# A nanobody against a HIT domain-containing protein

The target was a HIT domain-containing protein from Alteromonadaceae.

Target sequence: MSFCLDQRLQNDTIFLTDFSLCRLLLMNDKQYPWLILVPRVANLTEMHQLDLHQVTLYNQESMAVSQFLVDCYAPETLNIAALGNIVRQLHVHHIARFTSDKAWPKPIWGLYESQPYSDREVSEIRQQCLANESIKQLLVAPK

Starting nanobody, numbered sequentially along the chain: QVQLVESGGGLVQPGRSLRLSCAASGYSGGFGAMAWYRQAPGKQRELVASIDILSTGRYADSVKGRFTISRDNGKNTVYLQMNSLKPEDTAVYYCNVRNTDYWGQGTQVTVSS

Here is the predicted structure of the unmutated complex.
């Protein structure tokens, strides 16, 4: 069985890059700097289903994404969570949070309508992502 | 070797304006979040304004409405427009890449009659 990204994730996000294990997605809501890692493993729904090698890759990729958010946004804190209630495919949110953000101090889910990025904003985020030292070290060659 | 070079400081009368510039070079990882700090004599260095990669500015309460941070990613330059300057704005102003030890040399701003 080959990996296929969930349609809701595909519709709601913008592709940034692929790592060895995970696909890196930008949630299309500019109210929060919000990235999602999706391990490219068929039929994967929960973190404990990853084997040791996959968990090692996931952790390296998650740490790089976390550093990228810190480098680009200088947030108060990060929120990192996997929520499988609606989209069953394992996807892990990484969100930069500020005391001034619209949802503070609550989790961001279910509070406000999304506000999409412009093409220019997406281009800037993608450029910064691919140039970031932590991210760049984990990039795979294009296929 | 990252270099940050501030410019635009000087002596001005209260109520006047100055524009500071910070030219960044040697940063191979992309021009991330940037900030202006200031340090007055005998005081701790304090955050004045920060700007993220999408040009969203955040400000200390003491400068909100008077100062504007901006950036030009094409020139790797960050600006601080300082309007309605007060004597309490007198300080050395430093440019910083947020959450790093990369600092400029500082530029003096003196607001005095």
């Amino acid at each position: 069985m080959s990996f296929c990204l969930d349609q809701r994730l595909q519709n709601d996000t913008i592709f940034l890059t692929d790592f060895s294990l995970c696909r890196l997605l930008l949630m299309n809501d500019k109210q929060y700097p919000w990235l999602i890692l999706v391990p490219r493993v068929a039929n994967l729904t929960e973190m404990h289903q990853l084997d040791l090698h996959q968990v090692t890759l996931y952790n390296q990729e998650s740490m790089a994404v976390s550093q990228f958010l810190v480098d680009c946004y200088a947030p108060e804190t990060l929120n990192i969570a996997a929520l499988g209630n609606i989209v069953r495919q394992l996807h892990v949110h990484h969100i930069a949070r500020f005391t001034s953000d619209k949802a503070w101090p609550k989790p961001i889910w279910g509070l406000y309508e999304s506000q999409p990025y412009s093409d220019r904003e997406v281009s800037e985020i993608r450029q910064q992502c691919l140039a970031n030292e932590s991210i760049k070290q984990l990039l795979v060659a294009p296929k | 070797q990252v270099q940050l070079v501030e410019s635009g400081g000087g002596l001005v009368q209260p109520g006047r304006s100055l524009r500071l510039s910070c030219a960044a070079s040697g940063y191979s990882g992309g021009f991330g979040a940037m900030a202006w700090y200031r340090q007055a004599p005998g005081k701790q260095r304090e955050l004045v304004a920060s700007i993220d990669i999408l040009s969203t500015g955040r400000y200390a309460d003491s400068v909100k409405g008077r100062f504007t941070i901006s950036r030009d990613n094409g020139k790797n330059t960050v600006y601080l427009q300082m309007n309605s300057l007060k004597p309490e704005d007198t300080a050395v102003y430093y440019c910083n890449v947020r959450n790093t030890d990369y600092w400029g040399q500082g530029t003096q701003v003196t607001v005095s009659s």

Every structure and outcome here reflects a computed prediction of the interface, not a laboratory measurement.

## CDR3 and CDR2 beside target Y73 and A74

Trial 1 made the replacement R98Y in the binder's CDR3, where the arginine rested against target A74. The modelled interaction got stronger, and this variant became the current lead. The tyrosine kept the contact with A74, while binder A33 gained packing against target C72. A flat aromatic ring may have covered the small, nonpolar alanine better than a flexible, charged chain did.

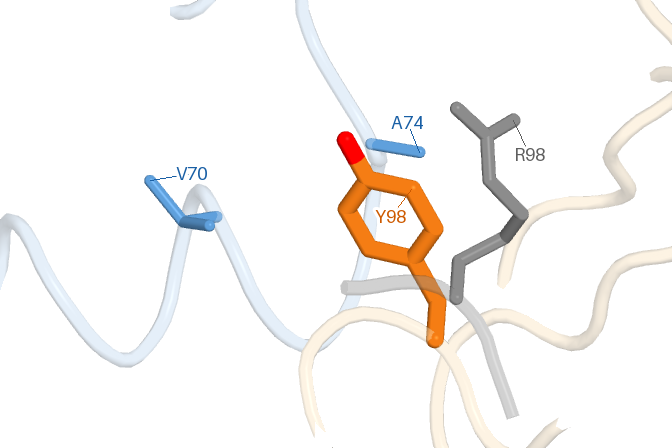
R98Y near target V70 and A74, with the old side chain in gray, the new one in orange and target residues in blue. In every panel, a dashed line is a polar contact in that particular model; some don't hold up in repeat predictions, and the text doesn't count them.

In trial 2, D52G removed a CDR2 side chain that lay against target Y73. The variant was a poorer predicted binder than the current lead. Glycine only grazed target C72 and Y73, and contacts shifted elsewhere. Binder R58 gained hydrogen bonds to the backbone of target A74 and P75 and packed against P75, but binder A33, L54 and N99 lost their packing against target C72, E124 and V70, respectively. The aspartate probably helped to seat the loops.

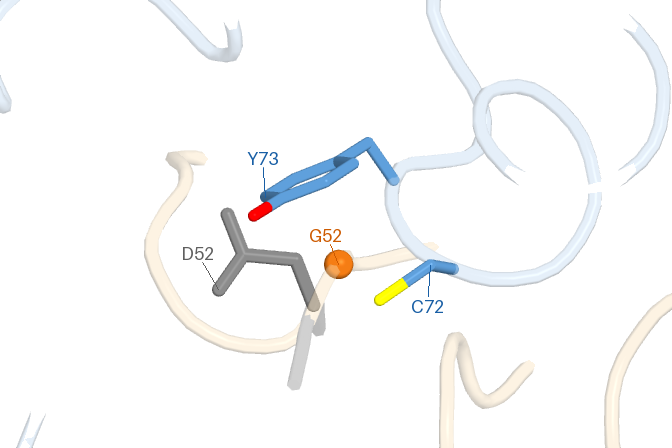
D52G beside target C72 and Y73.

## CDR1 along the target surface

Trial 3 tested G29Y in CDR1, at a glycine that only brushed target A131. The modelled interaction was essentially unchanged, and the replacement was not kept. The tyrosine made just a glancing contact with target E133, apparently finding no surface on which to bury its ring.

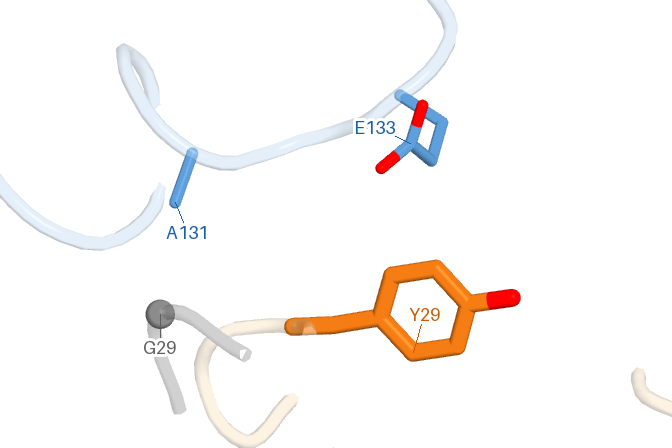
G29Y with target A131 and E133.

Binder A33, changed by A33R in trial 4, formed a backbone-to-backbone hydrogen bond with target D71 and packed against C72. The result was a far poorer predicted binder, with no reliable placement on the target. Backbone pairing brings chains close together, which probably left too little room for arginine.

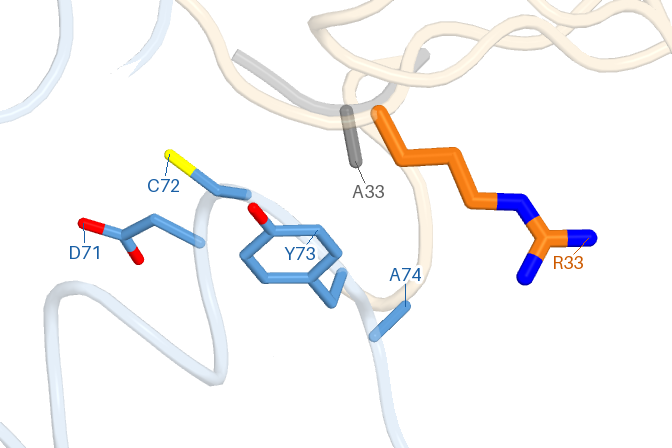
A33R with target D71, C72, Y73 and A74.

## CDR2 near target Y73 and F98

Trial 5, G57A, added a methyl group to a CDR2 residue that had no consistent contact with the target. The modelled interaction got weaker. Alanine made no consistent contact either, so the contacts did not explain the loss. Glycine may have allowed a backbone shape that alanine disfavors.

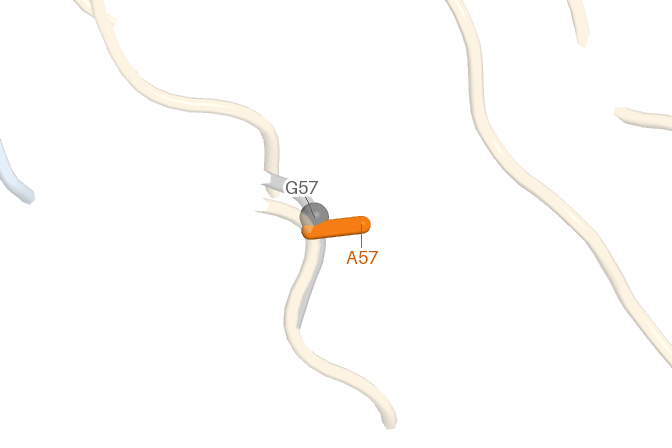
G57A, with no target residue near enough to be drawn.

Next along the binder, R58 leaned on target F98, and trial 6 replaced it through R58L. This gave a poorer predicted binder, although leucine still packed against F98. Nonpolar contact alone seemed insufficient, perhaps because arginine's reach and flat, positively charged tip suit an aromatic neighbor.

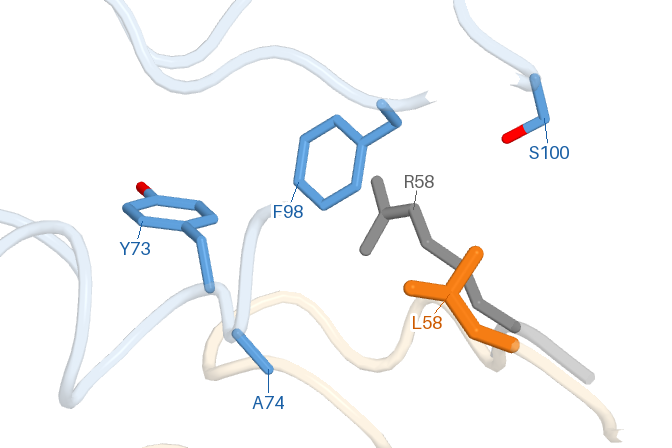
R58L among target Y73, A74, F98 and S100.

Trial 7 returned to the binder aspartate lying against target Y73, with D52V. The modelled interaction became much weaker. No dependable binding arrangement emerged, so new contacts could not be assigned. Valine is nonpolar and branches close to the backbone, and either feature could have disturbed the loop.

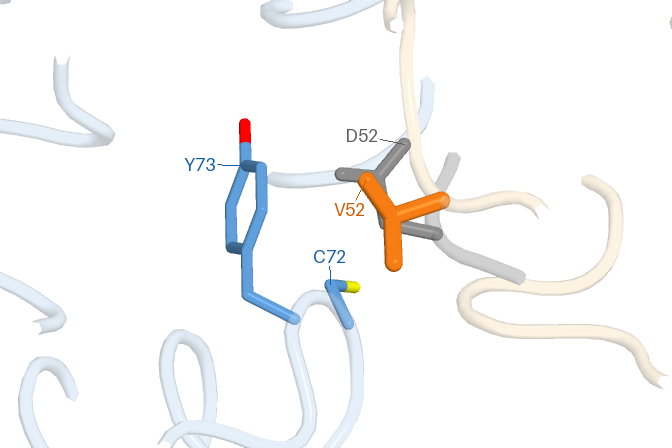
D52V next to target C72 and Y73.

With D52I, trial 8 offered target Y73 a larger hydrophobic partner in place of the same aspartate. It too was a far poorer predicted binder than the current lead, and its position on the target was uncertain. Isoleucine shares valine's early branching and lack of polarity, suggesting a common cause.

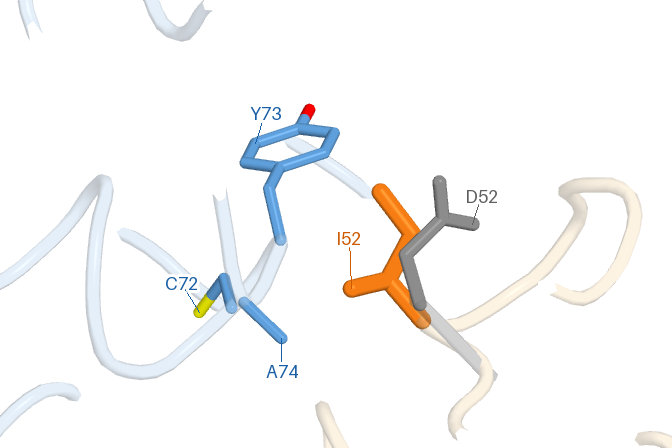
D52I, laid onto the earlier design's pose, with target C72 and Y73.

Trial 9, D52N, kept roughly the shape of the residue touching target Y73 but removed its charge. The modelled interaction weakened sharply. Asparagine still packed against Y73, leaving no clear explanation in the contacts. The carboxylate itself may have mattered, through its charge or its ability to accept hydrogen bonds within the binder.

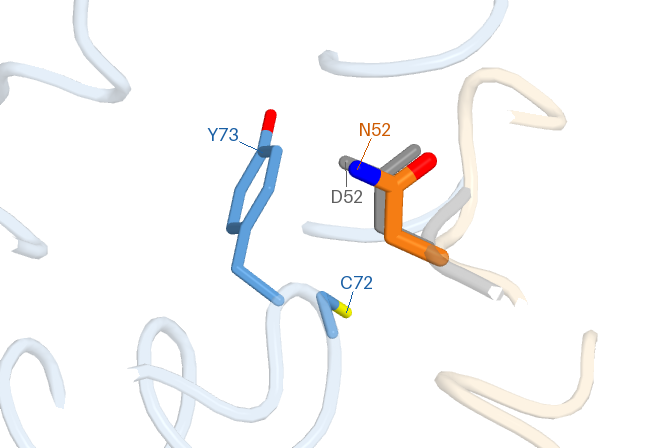
D52N alongside target C72 and Y73.

## The loops around target D71 to A74

In trial 10, G32V put a branched side chain on a CDR1 glycine that lightly touched target D71, C72 and Q128. A much poorer predicted binder resulted. Valine retained only the faint contact with D71. Binder F31 gained packing against target Q128, while binder L54 lost its packing against target E121. The added bulk, next to the backbone pairing of binder A33, may have nudged the loops out of place.

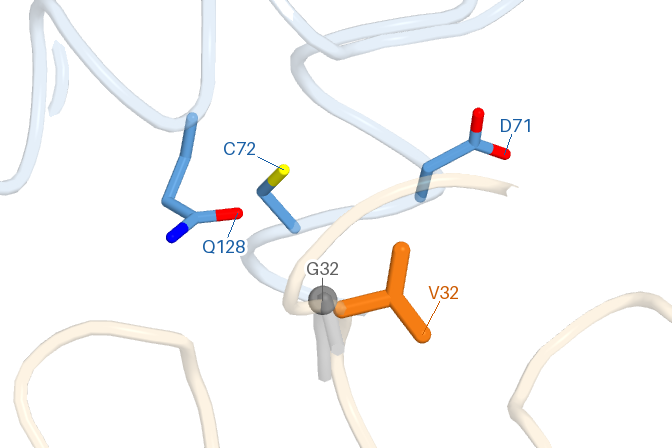
G32V with target D71, C72 and Q128.

Trial 11 used D52E to lengthen the binder side chain against target Y73 while preserving its charge. The modelled interaction got far weaker. Glutamate still met Y73, so the contacts again gave no reason. Together, the replacements here suggested that both aspartate's short length and its carboxylate mattered. Glycine may have cost the least because it left room for the interface to rearrange.

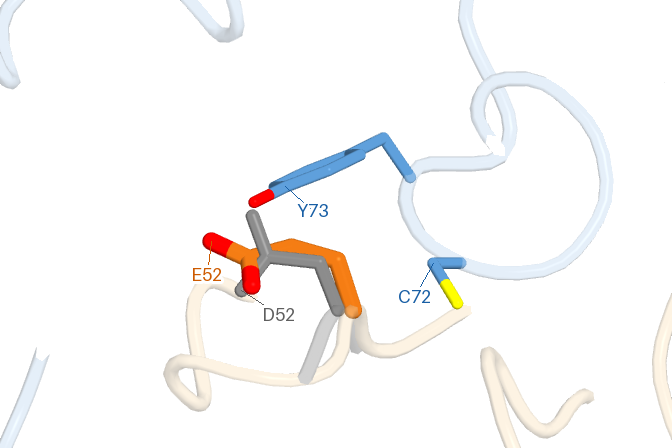
D52E near target C72 and Y73.

Trial 12, Y98G, removed the CDR3 ring that covered target A74. Compared with the current lead, this was a poorer predicted binder. Glycine lost the packing against A74 and only skimmed target D71, although binder A33 gained contact with target Y73. Since both arginine and tyrosine had reached A74, covering that residue was probably this position's contribution.

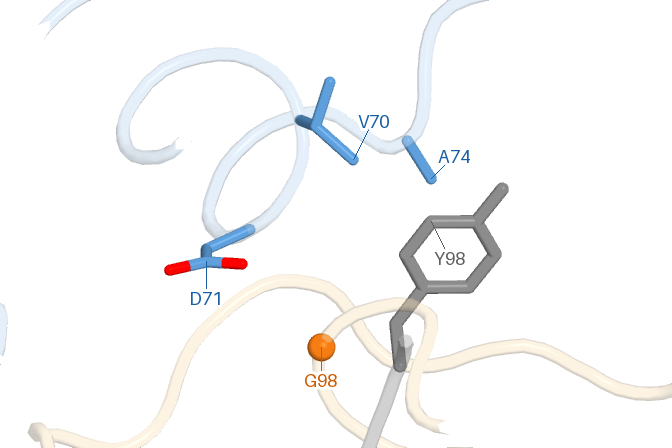
Y98G with target V70, D71 and A74.

## The surfaces near target Q128 and F98

Trial 13 introduced G29V at the CDR1 glycine that brushed target A131. The modelled interaction grew much weaker, and the variant could not be placed with confidence. Size alone was an unlikely cause, because the larger tyrosine had been tolerated. Valine's branching beside the backbone may instead have restricted the loop's shape.

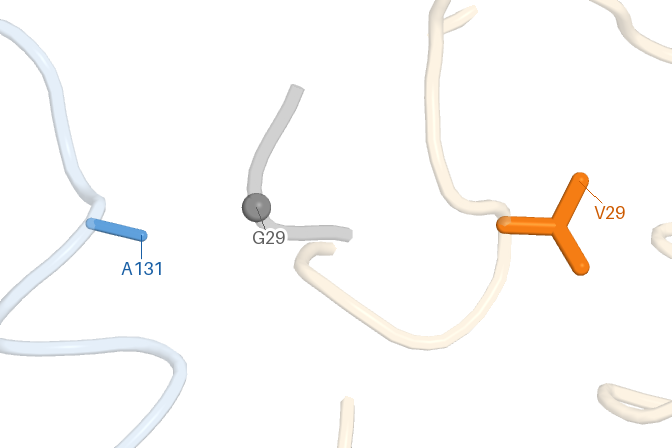
G29V, superimposed on the earlier design's pose, with target A131.

The neighboring binder glycine made only slight contact with target Q128, and trial 14 changed it with G30R. The variant was a better predicted binder and became the current lead, carrying R98Y with it. Arginine formed a salt bridge with target E124, hydrogen-bonded to Q127, and packed against Q127 and Q128. Its long chain and positive tip probably suited this acidic and polar face of the helix.

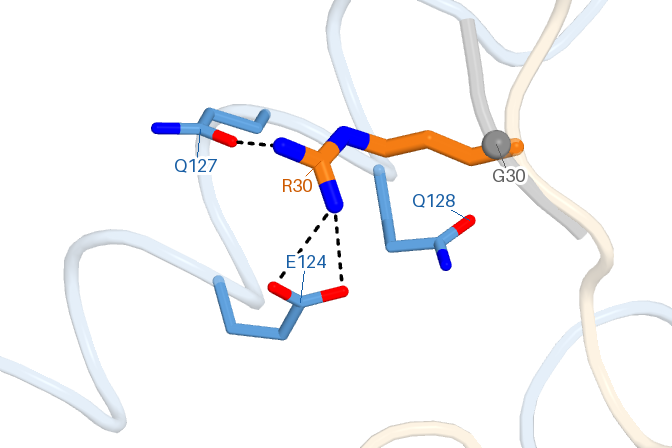
G30R with target E124, Q127 and Q128.

In trial 15, R58S shortened the CDR2 side chain that rested on target F98. The modelled interaction got weaker than that of the current lead. Serine scarcely reached F98. As leucine had also fallen short despite keeping that contact, arginine likely supplied a useful combination of length and charge.

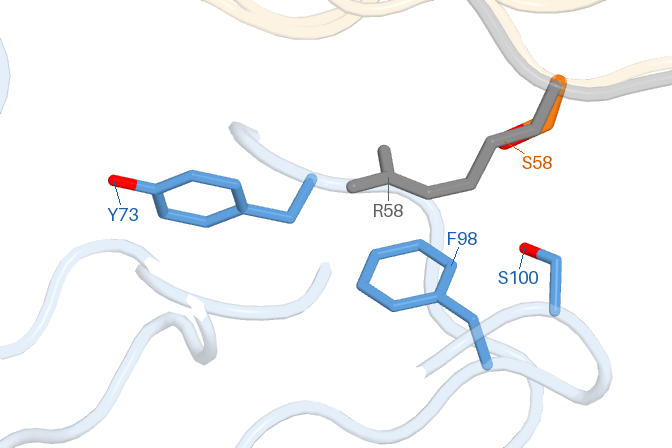
R58S with target Y73, F98 and S100.

## The interface as a whole

The best design carried R98Y and G30R. It was a better predicted binder than the starting nanobody, and its interface was modelled with confidence.

Final sequence: QVQLVESGGGLVQPGRSLRLSCAASGYSGRFGAMAWYRQAPGKQRELVASIDILSTGRYADSVKGRFTISRDNGKNTVYLQMNSLKPEDTAVYYCNVYNTDYWGQGTQVTVSS

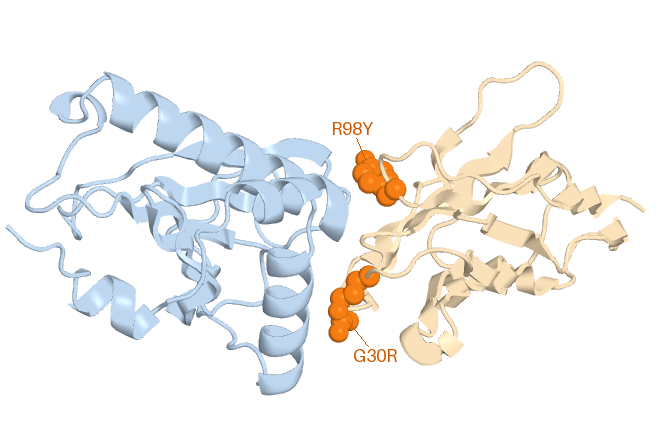
The whole final complex, with the target in pale blue, the binder in pale orange and the side chains introduced by G30R and R98Y as orange spheres.

The predictions favored a binder that paired its backbone with the target's, through binder A33 to target D71 and binder I53 to target C72. Binder I53 also packed against target C72, Y73, I125 and Q128, while binder L54 lay against target Y117, E121, E124 and I125. The backbone of binder F31 hydrogen-bonded to target Q128, and binder N99 met target V70. Of these binder positions, only 33 was varied, so the best side chains for the rest remained untested.

Around that core, the predictions favored arginine at binder position 30 for the helix bearing target E124, tyrosine at 98 over target A74, arginine at 58 against target F98, and specifically aspartate at 52 beside target Y73. They also favored keeping binder G32, A33 and G57 small. The changes to avoid were bulk near the backbone pairing, valine at position 29, shorter side chains at 58, glycine at 98, and even conservative replacements of D52.